The target is a bacterial single-stranded DNA-binding protein.

Target sequence: MAGSVNKVFLMGNLTRDIEVRHISPDTSVAHIGLAVNRRYRTRDGDNREETTFVECEAWGRTGELMSQYLNKGRPVFIEGRLKLDQWQDREGNNRSRLKVVVENFQFVDSKGGDSGGRAGAPAASRSQSETAYEPLEEDDIPF

Starting minibinder sequence: SEYLRRIYRRLRAEFGPFARADLVNGMFSEFRDMVRNGEDPEDVVEYLLSEMADYYREYLRMNQ

All structures and binding effects here are predictions from computer-built interfaces, not measurements.

Trial 1 made the edit D54→K, which was predicted to be advantageous. In the binder's third helix, D54 had sat near another negative charge, the target's D85. Lysine formed a salt bridge there instead, a gain that probably outweighed its closeness to the target's positive K99. This variant became the parent sequence.

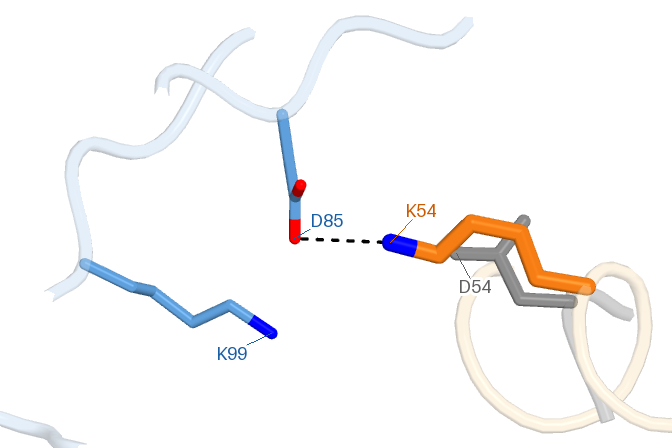
D54→K beside target D85 and K99, with the old side chain gray, the new one orange and target residues blue. Only one of the repeated predictions is pictured each time, with dashes for its possible hydrogen bonds; some don't hold up in repeat predictions, and the text doesn't count them.

In trial 2, R20→A + A21→K + Y55→L was predicted to be highly damaging. The binder's Y55, in the third helix, had hydrogen-bonded to target R21 and H31 and lain against R21, I23 and V29. Leucine kept only the I23 and V29 contacts. The binder's loop residue 20 also lost its hydrogen bond to the backbone of target H22, and the binder shifted. The new lysine's contacts with target Y133 and L136 apparently could not compensate.

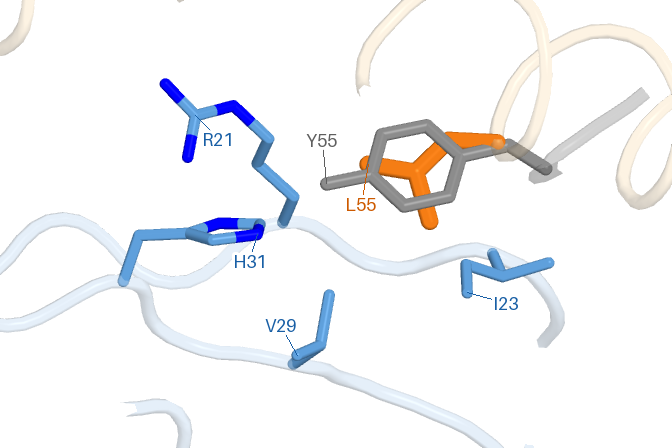
Y55→L with target R21, I23, V29 and H31.

Trial 3, N25→R + N37→W + Y47→N, was also predicted to be very damaging. On the second helix, arginine paired with target E19, and tryptophan spread across target T15, G33, F53 and E55. On the third, Y47 had rested against target W87, R97 and K99, whereas asparagine packed only against W87, although it hydrogen-bonded to D85 and R97. The smaller side chain and an accompanying shift of the binder may have cancelled the gains.

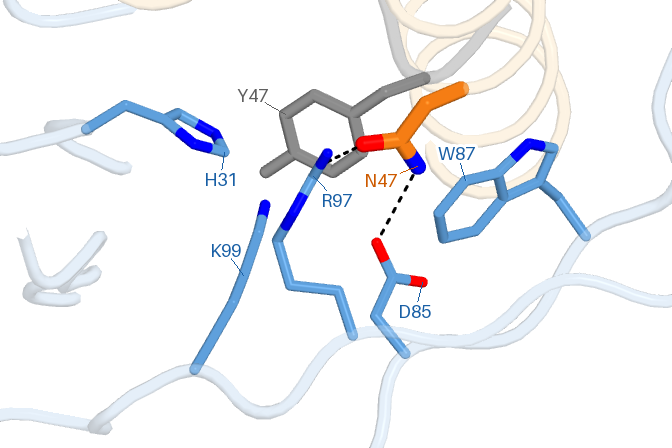
Y47→N with target H31, D85, W87, R97 and K99.

For Y8→H + R32→M + Y55→F, trial 4 predicted severe damage. No reliable binding arrangement emerged. The binder's Y8 had only grazed target F143, and its R32 had no stable contact. Suspicion therefore fell on Y55, since phenylalanine lacks the hydroxyl needed for hydrogen bonds to target R21 and H31.

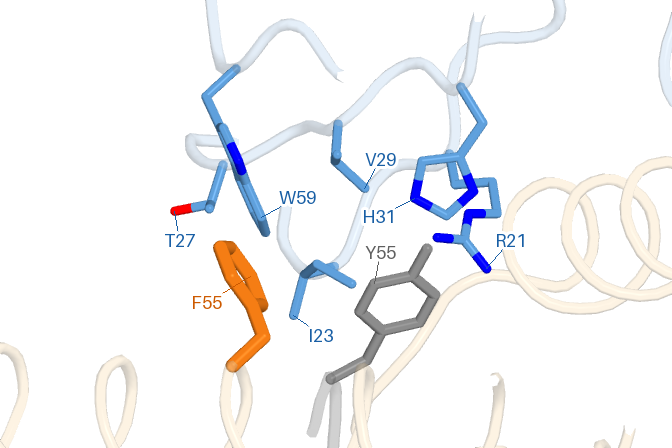
Y55→F among target R21, I23, T27, V29, H31 and W59.

Trial 5 combined Y8→W + F28→Y + Y55→G and was predicted to be strongly damaging. The binder again could not be placed with confidence. Its F28 had made no lasting contact, while glycine removed the whole Y55 side chain and tends to weaken helices. This again implicated Y55 without isolating it.

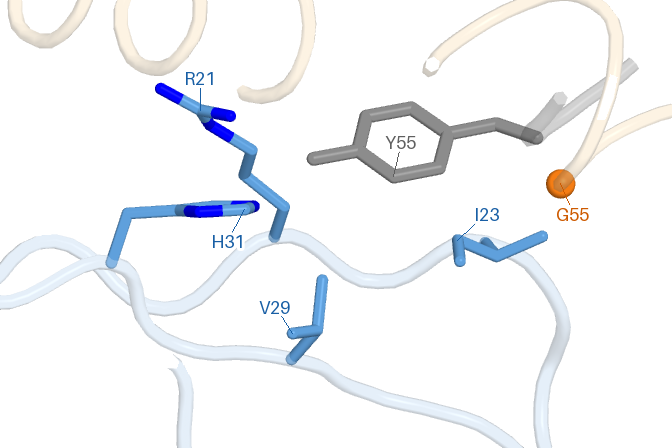
Y55→G laid onto the parent's pose, near target R21, I23, V29 and H31.

In trial 6, E30→Q + L49→I + E51→Q was predicted to be advantageous. The binder's E30, in the second helix, had formed a salt bridge with target R21 but lain near the acidic E55. Glutamine hydrogen-bonded to both. In the third helix, E51 had paired with target K99 while close to the acidic E57 and D85, and Q51 instead hydrogen-bonded to target R21 and H31. Neutral amides, which both donate and accept hydrogen bonds, seemed to suit this surface of mixed charge. Binder position 49 made no steady contact in either form. All three edits entered the parent sequence.

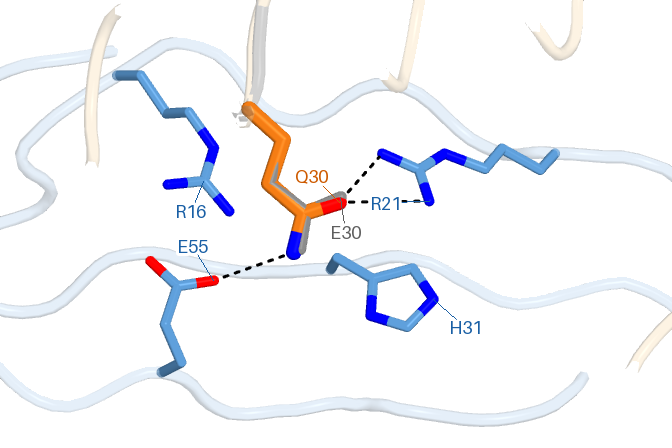
E30→Q with target R16, R21, H31 and E55.

Trial 7 introduced E58→I + M62→E, a pair predicted to be advantageous. Late in the third helix, E58 had lacked a stable partner, whereas isoleucine nestled against target I23, T27 and W59, a largely nonpolar patch. The binder's E62 exchanged methionine's packing against target T27 for hydrogen bonds to S24 and T27, despite the nearby acidic D26. Either edit could have supplied the benefit, and both were carried forward.

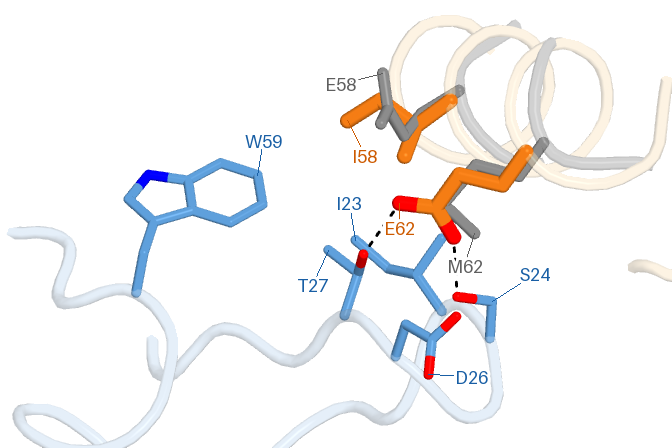
E58→I + M62→E with target I23, S24, D26, T27 and W59.

R5→Y, in trial 8, was predicted to be tolerated, with no real change. The first helix's R5 had leaned on target F143, and tyrosine made no steady contact, suggesting that this interaction mattered little. The parent sequence kept R5.

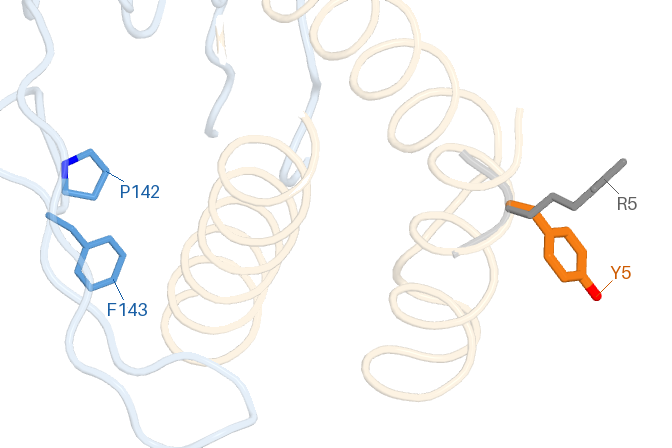
R5→Y near target P142 and F143.

Trial 9 tested F18→A + E46→K + E62→H, which was predicted to be severely damaging. The binder's F18 had brushed target I23, its E46 had packed against D89 and R95, and its E62 had hydrogen-bonded to S24 and T27. With no dependable model of the new complex, the cause remained unresolved.

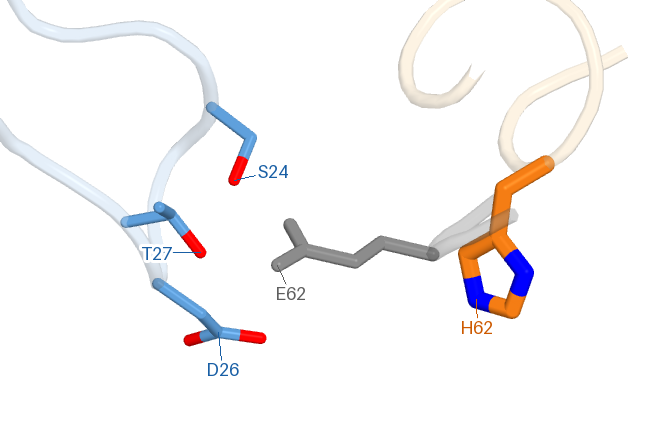
E62→H laid onto the parent's pose, beside target S24, D26 and T27.

In trial 10, A21→L was predicted to be tolerated, leaving the design about level. Early in the second helix, alanine had touched target P135 and L136, while leucine touched only L136. Extra bulk appeared to offer nothing against this loop, and the edit was not kept.

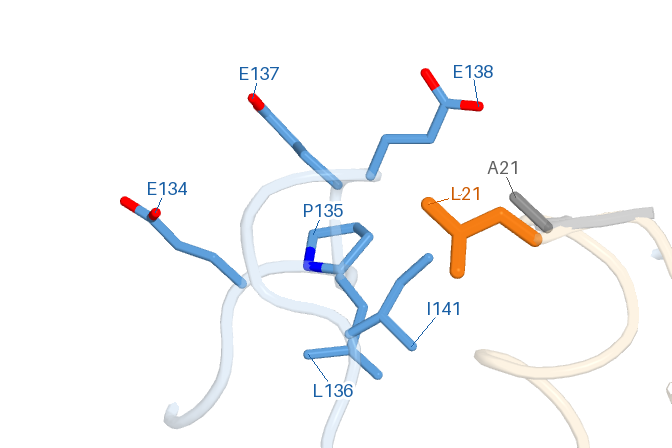
A21→L near target P135, L136 and I141.

Trial 11, M27→R + D43→T + Y47→I, was predicted to be highly damaging. No convincing complex formed. Threonine could not reproduce the salt bridge from binder D43 to target R95, and isoleucine removed the ring that had lain against target W87 and R97. Arginine also put a positive charge where methionine had skimmed target R21. Any of these could have contributed.

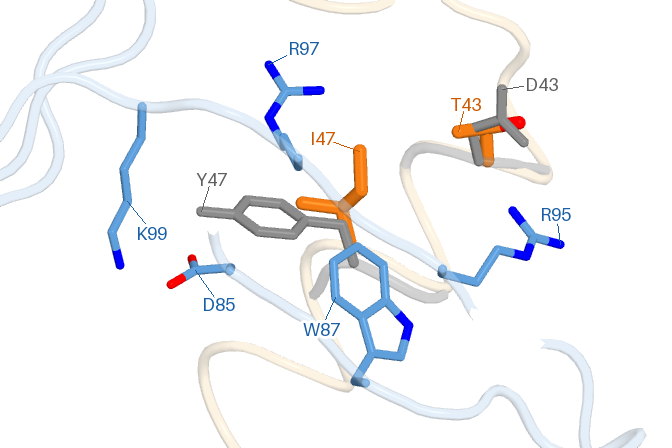
D43→T + Y47→I laid onto the parent's pose, with target D85, W87, R95, R97 and K99.

With S1→W + Q30→D + D33→E, trial 12 was predicted to be very damaging. The binder's D30 gained salt bridges to target R16 and R21 but lost glutamine's hydrogen bond to E55 and its packing against R16 and H31. Its E33 preserved the bonds to target T15 and R16, and position 1 had no stable contact either way. The binder shifted, so the added salt bridges may have come at the expense of overall fit.

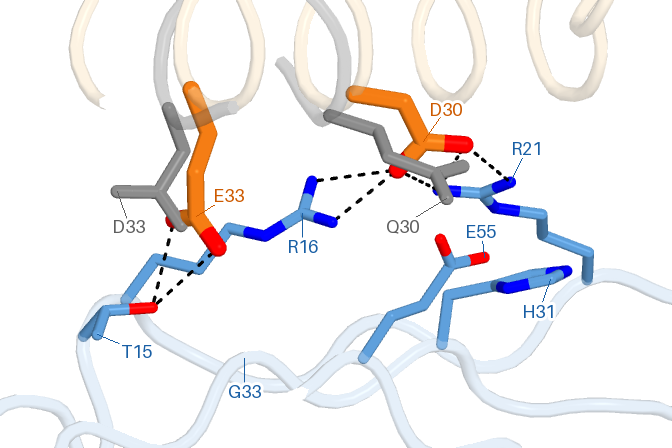
Q30→D + D33→E with target T15, R16, R21, H31 and E55.

The single edit of trial 13, Q51→A, was predicted to be strongly damaging. Alanine could not supply glutamine's hydrogen bonds to target R21 and H31, and no trustworthy arrangement remained. Because nothing else was edited, this was direct evidence for the importance of binder position 51 in the predictions.

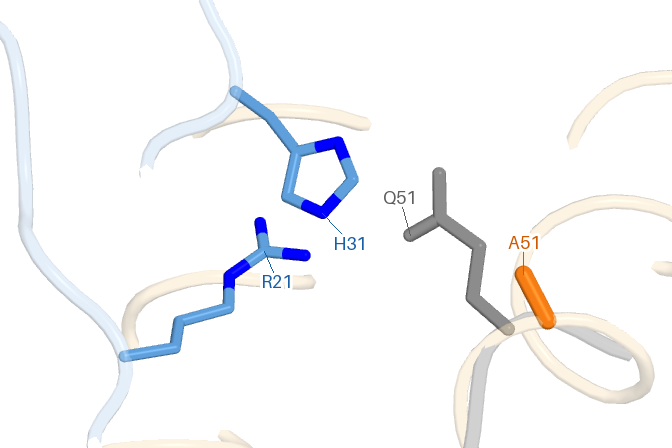
Q51→A laid onto the parent's pose, beside target R21 and H31.

In trial 14, N25→R was predicted to be tolerated, with neither gain nor loss. Asparagine had grazed target L136 and I141, and arginine only grazed the acidic E138 and D140. It was not adopted, but its neutrality suggested that trial 3 had suffered mainly from the other edits.

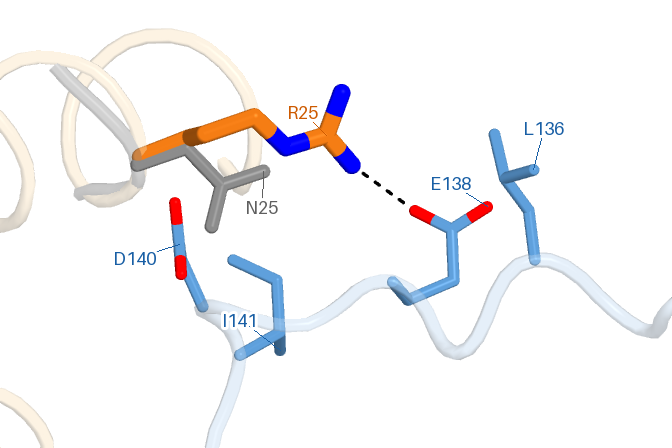
N25→R near target L136, E138, D140 and I141.

Trial 15 brought R10→D + D22→F + D33→E, predicted to be severely damaging. In the first helix, D10 turned a like-charge encounter with target R90 into a salt bridge, and the binder's F22 settled against target R21, H22 and I23. However, the binder moved, and its E33 lost the hydrogen bond to target T15 and the salt bridge to R16. Local gains again seemed unable to offset a disturbed fit.

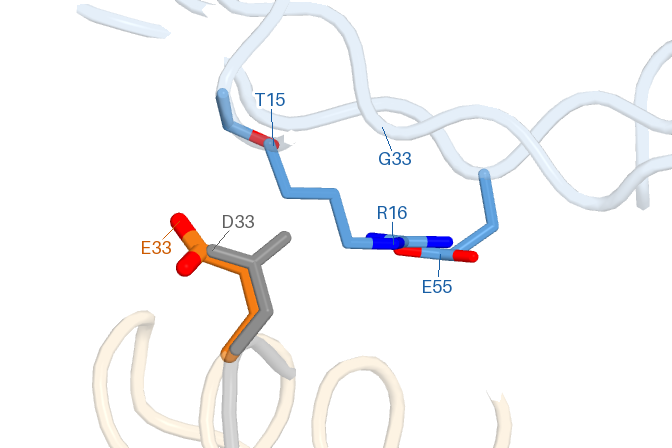
D33→E with target T15, R16, G33 and E55.

For trial 16, E46→D + Q51→F was predicted to be highly damaging. The binder's D46 formed a salt bridge with target R95. Its F51 packed against target V29, H31 and W59 but gave up the hydrogen bonds to R21 and H31. Together with trial 13, this suggested that bulk could not replace polar contacts at this position.

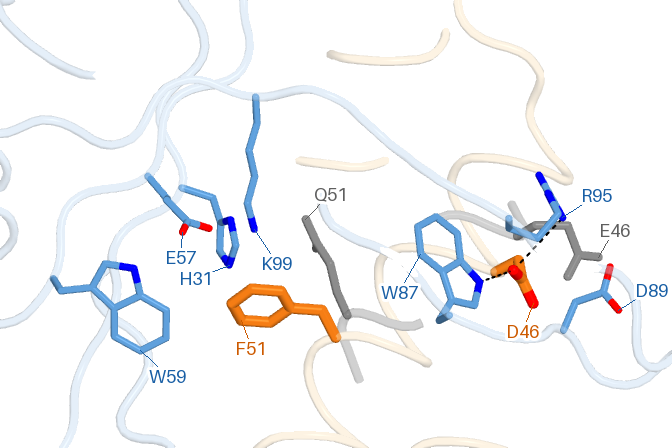
E46→D + Q51→F with target H31, W59, D89 and R95.

The best design came from trial 7 and carried E30→Q + L49→I + E51→Q + D54→K + E58→I + M62→E. It was predicted to be far better than the starting binder, with a confidently modelled interface.

Final sequence: SEYLRRIYRRLRAEFGPFARADLVNGMFSQFRDMVRNGEDPEDVVEYLISQMAKYYRIYLRENQ

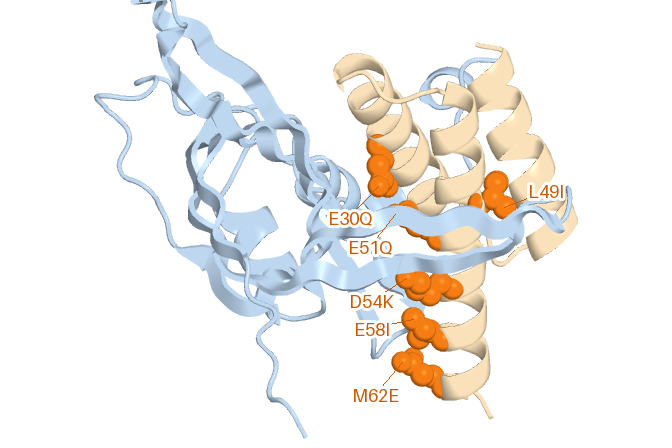
The final complex, with the target pale blue, the binder pale orange and side chains that differ from the start as orange spheres.

Overall, the predictions favored an interface carried by the binder's second and third helices, with Q30, Q51 and Y55 hydrogen-bonding around target R21 and H31. Single edits supported a hydrogen-bonding side chain at binder position 51 and a positive charge at 54, opposite target D85. Combined edits suggested a neutral amide at 30, a nonpolar side chain at 58 against target I23 and W59, and a hydrogen-bond acceptor at 62 beside target S24 and T27. They also pointed to keeping the tyrosines at 47 and 55, and D33 against target T15 and R16. Binder positions 5, 21 and 25, facing the target's tail, tolerated the substitutions tried but gained nothing. The predictions disfavored placing acids beside the target's acids, stripping hydrogen-bonding groups from the central patch, and adding salt bridges or bulk at the cost of the existing fit.